# Mutating a nanobody against glycine cleavage system H protein

The target is the glycine cleavage system H protein from Planctomycetota.

Target sequence: MSDQATTRPDDRKYLKSHEWMKIDGDTALIGITDHAVDELCSGNEGDLVYCDLPEVGRLVEAGQTFGEIESVKAVADLNCPVDGEVVEVNAEIEDHLEILSRDPWNEGWMIRVRITGSIDESEMMDAAGYNAFVAE

Starting nanobody, numbered sequentially rather than by an antibody scheme: ELQLVESGGGLVQAGGSLTVSCAASGRASSNYPKGWSRQAPGKERELVAVISLNGRTSYADTVKGRFTISRDNAKNTLYLQMNSLKPEDTAMYYCAALDFFSREVRYWGQGTQVTVSG

Structure prediction before any mutation:
């Protein structure tokens, strides 16, 4: 029985809707957690089947949906944690959804947003807080 | 696009029963948790019943014990059985499809009116 509590990176913030955000200068890199993938694919009855990501240049606001992800079992919105402009999209995700199961952290980033306002971190968690949140 | 179409509303006397239905169609329509909201005149919408993808149900306190949410996955249809109806239950009843993680409503139906007299 291995403890998974320390496998989630400490270099980013986590949302209750299961996105992560890693600040890199004036940009935020955004993806979803291993827990989000597990919930979508739970019971091996639902592989990931579809992911829709925005185009570069899309303006986004904190709390706004930037895309969606679908498994055989469920569909979920992908929520943006910051105000900004999408400046990079991971072109590999839509055709290679298995990346999200293999490495949701490094290979599995989804979008990069140039931040255009202050960041409200009041609803965000560090890794320890997120680990406690998903264990409830 | 996901579409939700309610039916079965009408006029019913206090103490009576009524079932409303919601037919879901469109891409991935069975992959959303579903619920019923209602909006009485001059009030905000109130989520009164939810059924999760695994079949677990939850209810607002104002309807618990009187309302039952259910679904028929083969027909892609959601139901709300309303018993012991009161004039306060008079409202437009909306079918809702919720986001899997946030539980916020992503799609609404057009609504069906339930009026409880007496």
């Amino acid at each position: 029985m291995s403890d998974q509590a320390t496998t989630r990176p400490d270099d980013r913030k986590y949302l209750k809707s299961h996105e992560w955000m890693k600040i890199d200068g004036d940009t935020a890199l955004i993806g979803i957690t291993d827990h989000a993938v597990d919930e979508l694919c739970s019971g091996n009855e639902g592989d990931l089947v579809y992911c829709d990501l925005p185009e570069v240049g899309r303006l986004v606001e904190a709390g706004q949906t930037f895309g969606e992800i679908e498994s055989v079992k469920a569909v979920a919105d992908l929520n943006c944690p910051v105000d900004g402009e999408v400046v990079e999209v991971n072109a590999e995700i839509e055709d290679h959804l298995e990346i999200l199961s293999r490495d949701p952290w490094n290979e599995g980033w989804m979008i990069r947003v140039r931040i255009t306002g202050s960041i409200d971190e009041s609803e965000m968690m560090d890794a320890a807080g997120y680990n406690a949140f998903v264990a409830e | 696009e996901l579409q939700l179409v309610e039916s079965g509303g009408g006029l019913v006397q206090a103490g009576g029963s009524l079932t409303v239905s919601c037919a879901a169609s469109g891409r991935a329509s069975s992959n959303y948790p579903k619920g019923w909201s209602r909006q009485a005149p001059g009030k905000e919408r109130e989520l009164v019943a939810v059924i999760s993808l695994n079949g677990r149900t939850s209810y607002a306190d104002t309807v618990k014990g009187r309302f039952t949410i259910s679904r028929d996955n083969a027909k892609n249809t959601l139901y709300l059985q309303m018993n012991s109806l009161k004039p306060e239950d008079t409202a437009m009843y909306y079918c809702a499809a919720l986001d899997f993680f946030s539980r916020e409503v992503r799609y609404w139906g057009q609504g069906t009116q339930v009026t409880v007299s007496g």

All structures and binding outcomes here are computed predictions, not measurements.

## CDR3 and the target's Glu68 and Asp77

The first candidate carries Arg106→Gln in CDR3, where the arginine forms salt bridges with the target's Glu68 and Asp77. The mutation is predicted to hurt binding, so the starting design remains the running best. No reliable bound arrangement emerges, probably because neutral glutamine cannot pair with these acids as a positive side chain does.

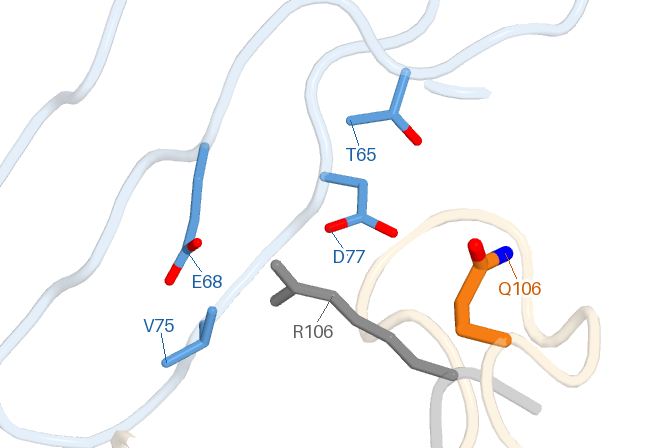
Arg106→Gln is shown with the old side chain in gray, the new one in orange, and target residues including Glu68 and Asp77 in blue. Only one of the repeated predictions is pictured each time, with dashes for its possible hydrogen bonds; the text counts only contacts that most of the models share.

## CDR1 and the target's Val75

Tyr32→Leu changes a CDR1 residue that rests against the target's Val75. When you put it into the binder, predicted affinity falls, and the tyrosine stays. The new contacts are uncertain, but leucine may lack the reach or flat face needed to cover the valine.

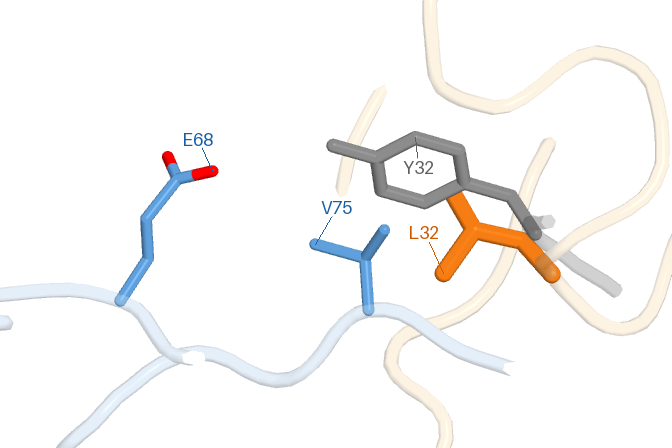
Tyr32→Leu is shown with the target's Glu68 and Val75.

Ala28→His enlarges a CDR1 residue that only grazes the target's Glu70 and Val75. If it is made, the binder is expected to bind better, and this candidate becomes the running best. The histidine lies against Val75, apparently filling space that alanine leaves empty. The gain comes even though the binder's Arg106 loses its salt bridge to target Glu68.

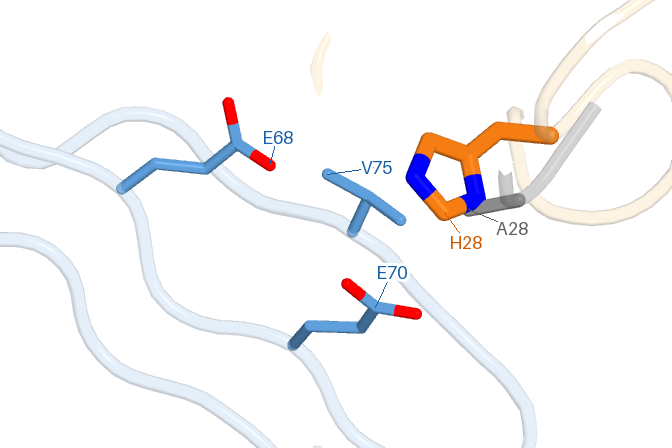
Ala28→His is shown with the target's Glu68, Glu70 and Val75.

## In and around the target's Val72 to Asp77 stretch

The next candidate combines Leu53→Trp in CDR2 with Arg106→His. The leucine touches the target's Ala74, while the arginine lies against target Asp77 and pairs with its charge. The candidate is predicted to come out far behind the running best and is dropped. Its placement is unresolved, and added bulk, lost charge or both could be responsible.

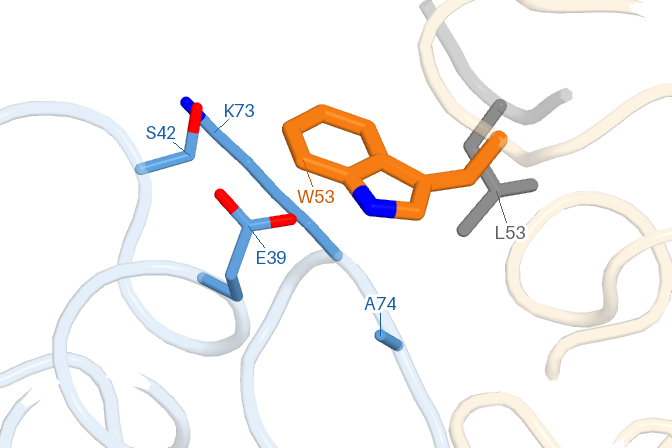
Leu53→Trp is shown with the target's Glu39, Ser42, Lys73 and Ala74.

His28→Gly and Arg103→Gly remove the ring that meets the target's Val75 and a CDR3 side chain with no lasting target contact. Versus the running best, the pair is modelled to bind far worse and is discarded. No dependable complex results. Lost packing is a plausible cause, though glycines may also loosen both loops.

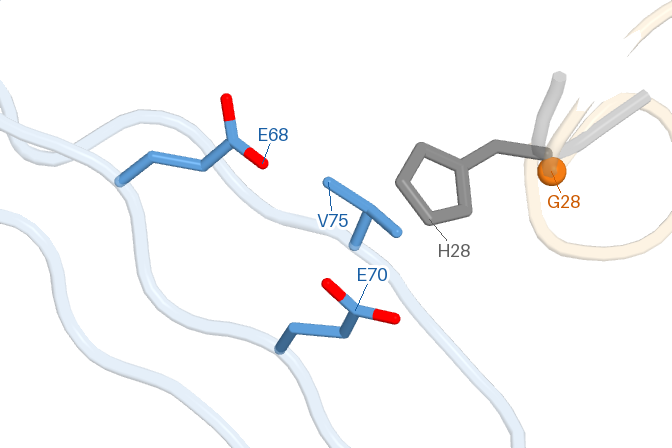
His28→Gly is laid onto the earlier design's pose beside the target's Glu68, Glu70 and Val75.

Arg27→His and Asn31→His both fall in CDR1. In the running best, the arginine has no stable target partner. The asparagine touches the target's Lys73 and Ala74, hydrogen-bonds to the Lys73 backbone, and pairs its own backbone with that of target Val75. The mutations are computed neither to help nor to hurt binding appreciably, and are not kept.

The binder's His27 stays unengaged. Its His31 hydrogen-bonds to the target's Val72 backbone, lies along Lys73, Ala74 and Val75, and preserves the backbone pairing. That pairing uses no side-chain atoms, which may explain the tolerance.

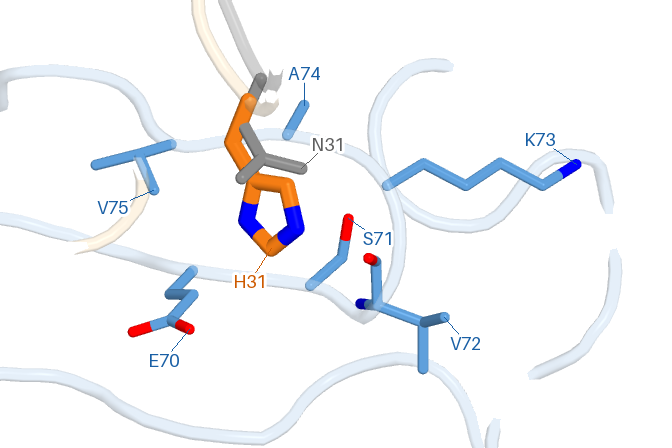
Asn31→His is shown with the target's Glu70 through Val75.

His28→Glu puts an acid in place of the ring on the target's Val75. With this mutation in the binder, predicted affinity falls, so histidine is retained. The glutamate's contacts cannot be assigned, but it probably covers the valine poorly and may be repelled by target Glu70.

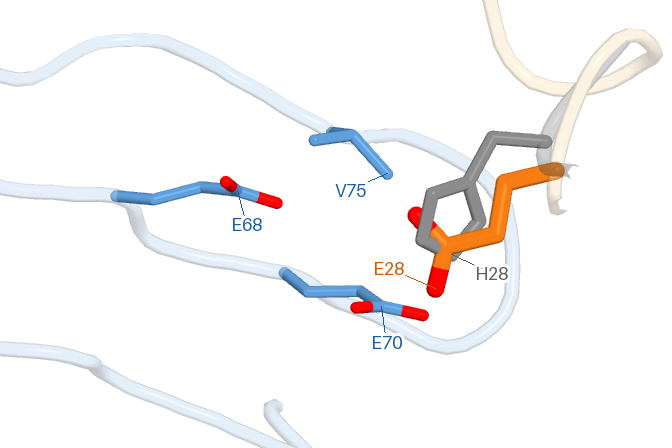
His28→Glu is shown with the target's Glu68, Glu70 and Val75.

Leu53→Trp now comes alone, replacing the leucine against the target's Ala74. If it is made, the binder is expected to bind far worse, and leucine stays. The complex is poorly defined, possibly because tryptophan is too large for the site. This mutation could thus account for the earlier pair's loss without any contribution from Arg106→His.

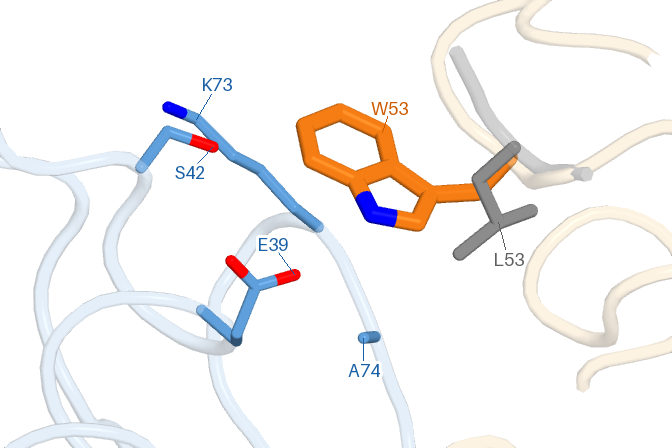
Leu53→Trp alone is shown with the target's Glu39, Ser42, Lys73 and Ala74.

Asn31→Tyr alters the residue lying along the target's Lys73 to Val75. It comes with Asp99→Arg in CDR3, where the aspartate touches target Asp77 and hydrogen-bonds to its backbone despite their like charges. This candidate is predicted to finish far behind the running best and is set aside, with no trustworthy pose. Reversing the charge may sacrifice a useful hydrogen bond, or the tyrosine may crowd the target.

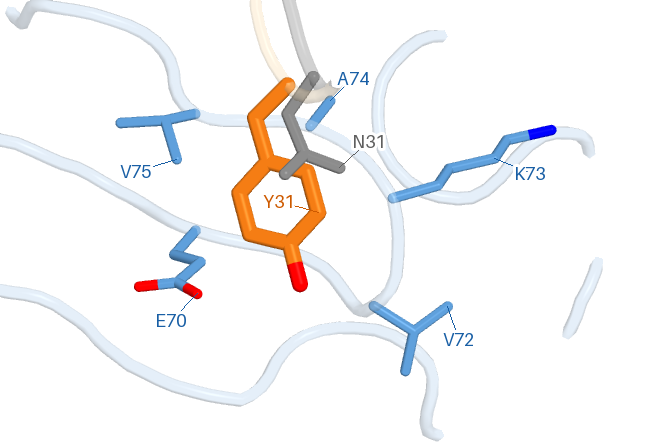
Asn31→Tyr is shown with the target's Glu70 and Val72 through Val75.

## The target's helix and neighboring strands

Phe100→Leu trims a CDR3 residue that contacts the target's helical Glu39 and Leu40 and its strand residues Ala74 and Ala76. Versus the running best, it is modelled to bind far better and is carried forward.

Leucine gives up Ala74 but keeps the other contacts. Meanwhile, the binder's Phe101 reaches target Ile69, and its Asn31 gains a hydrogen bond to the backbone of target Val72. A smaller hydrophobic side chain seems to let the surrounding residues settle closer.

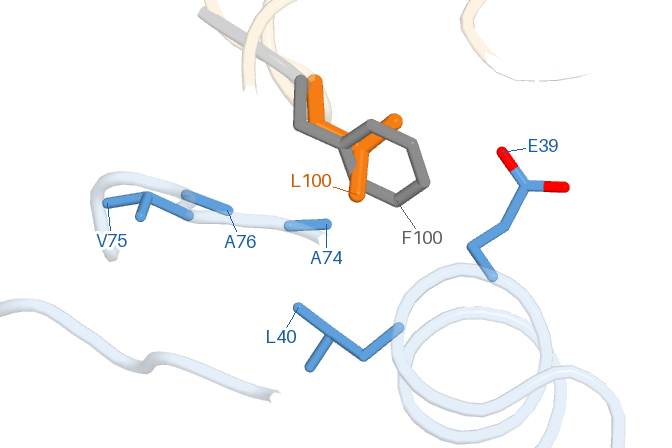
Phe100→Leu is shown with the target's Glu39, Leu40 and Ala74 through Ala76.

His28→Asp and Phe101→Asn come together. The histidine now touches the target's Val75 and hydrogen-bonds to its Glu70, while the phenylalanine nestles among target Ser17, Ala36, Leu40, Ile69 and Ala76. The pair is predicted to hurt binding greatly and is rejected. Without a settled structure the cause is open: an acid near Glu70 and a small polar group in a mostly nonpolar pocket could each be costly.

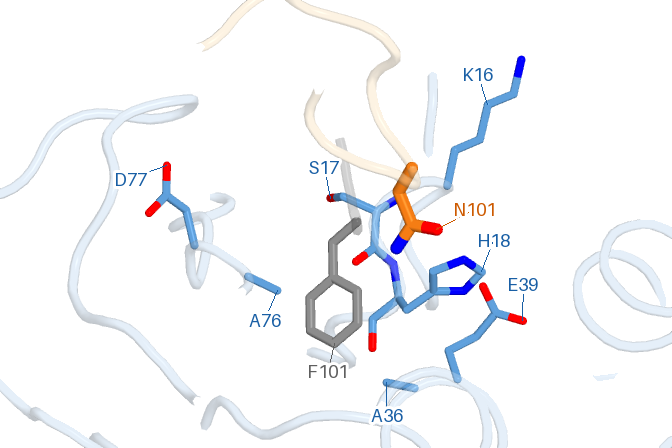
Phe101→Asn is laid onto the earlier design's pose near the target's Ser17, His18, Ala36 and Ala76.

Phe101→Lys changes only that pocket-filling ring. When you put it into the binder, computed affinity falls steeply, so phenylalanine remains. The lysine cannot be placed with confidence, but burying a charge where an aromatic ring sat is a likely penalty.

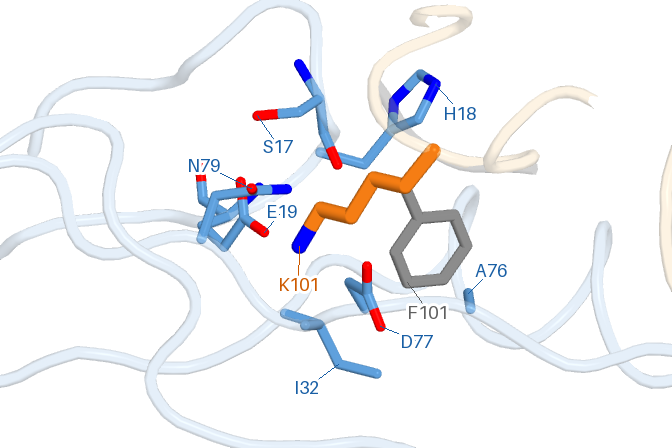
Phe101→Lys is laid onto the earlier design's pose near the target's Ser17, Glu19, Ile32 and Ala76.

## The target's acidic Glu70 and Asp77

Arg27→Lys replaces an arginine that, in the current running best, forms a salt bridge with the target's Glu70. If it is made, the binder is expected to bind about equally well, and arginine is kept. Lysine finds no steady partner, and the binder's Asn31 loses its hydrogen bond to target Val72. Neither interaction therefore appears essential.

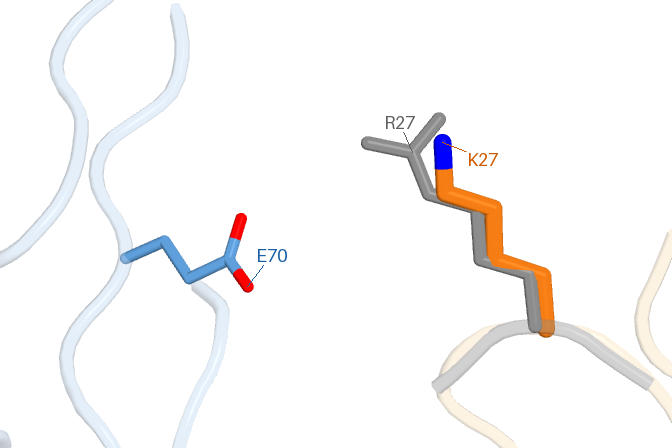
Arg27→Lys is shown with the target's Glu70.

Asp99→His and Ser102→Thr change the aspartate bonded to the target's Asp77 backbone and a CDR3 serine that just brushes target Ser17 and Asn79. The prediction puts this candidate far behind the running best, which stands. Its binding geometry is unclear. Losing the aspartate's hydrogen bond may matter, but threonine's effect cannot be separated out.

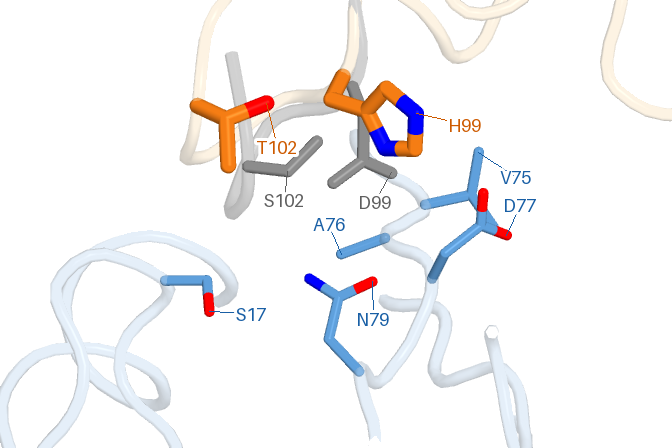
Asp99→His and Ser102→Thr are shown with the target's Ser17, Val75 through Asp77, and Asn79.

Arg56→Gly removes a CDR2 side chain with no persistent target contact, while Arg106→Lys replaces the arginine that touches and pairs with target Asp77. Versus the running best, this candidate is predicted to bind better, and both mutations are adopted. Lysine keeps the salt bridge, and glycine makes no lasting contact. These contacts do not explain the gain or show which mutation supplies it.

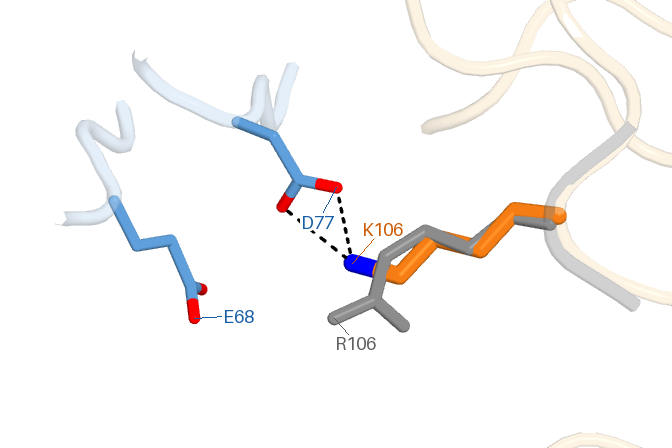
Arg106→Lys is shown with the target's Glu68 and Asp77.

Lys106→Tyr exchanges that charged partner of target Asp77 for a neutral ring. It is computed to hurt binding badly, so lysine stays. Tyrosine touches Asp77 and hydrogen-bonds to it, while the binder's Asp99 stops packing there. A neutral hydrogen bond seems a poor substitute for the salt bridge, consistent with the glutamine result.

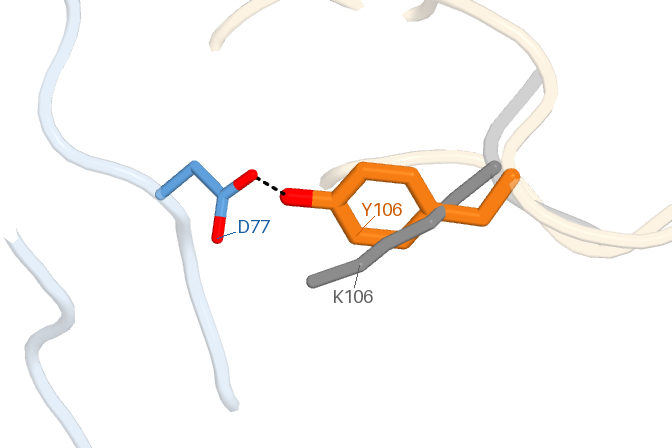
Lys106→Tyr is shown with the target's Asp77.

Asp99→Phe and Leu100→Phe replace the aspartate on the target's Asp77 backbone and the leucine against target Glu39, Leu40 and Ala76. When you put both in, predicted affinity drops sharply, and neither is kept.

The binder's Phe99 touches Asp77 without the hydrogen bond, its Phe100 regains target Ala74, and its Phe101 trades target Ile69 for His18. Undoing the earlier leucine gain may explain much of the loss, so the cost at position 99 is uncertain.

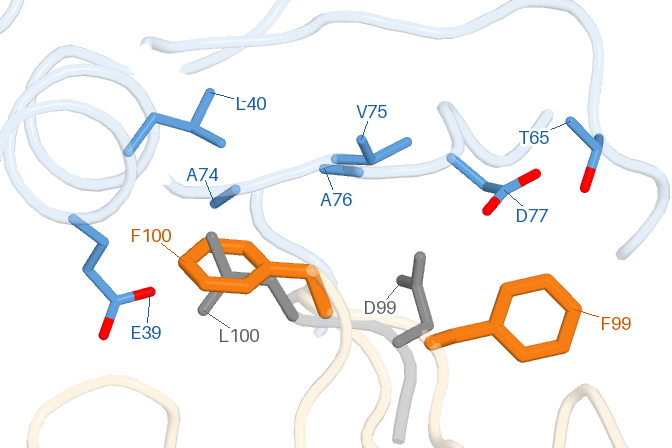
Leu100→Phe and Asp99→Phe are shown with the target's Glu39, Leu40 and Ala74 through Asp77.

## The whole interface

The best design overall carries Ala28→His, Arg56→Gly, Phe100→Leu and Arg106→Lys. It is predicted to bind far better than the start, with a confidently modelled interface.

Final sequence: ELQLVESGGGLVQAGGSLTVSCAASGRHSSNYPKGWSRQAPGKERELVAVISLNGGTSYADTVKGRFTISRDNAKNTLYLQMNSLKPEDTAMYYCAALDLFSREVKYWGQGTQVTVSG

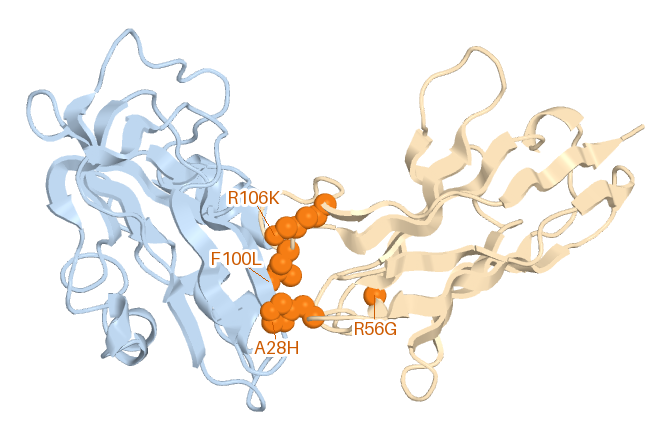
The final complex is shown with the target in pale blue, the binder in pale orange, and side chains that differ from the start as orange spheres.

The predictions favor a hydrophobic CDR3 pair against the target's Leu40 and Ala76: leucine rather than phenylalanine at binder position 100, and phenylalanine at 101. They also favor a positive side chain at 106 to pair with target Asp77. Aspartate at 99 looks worth keeping for its hydrogen bond to the target backbone, although it is never mutated alone.

Along the target's Lys73 to Val75, the predictions favor histidine at binder position 28, tyrosine at 32, leucine at 53, and a residue at 31 that preserves the backbone pairing, such as asparagine or histidine. Position 27 appears tolerant, and arginine at 56 seems dispensable. They argue against an acid at 28, leucine at 32, tryptophan's bulk at 53, lysine's charge at 101 and a neutral side chain at 106.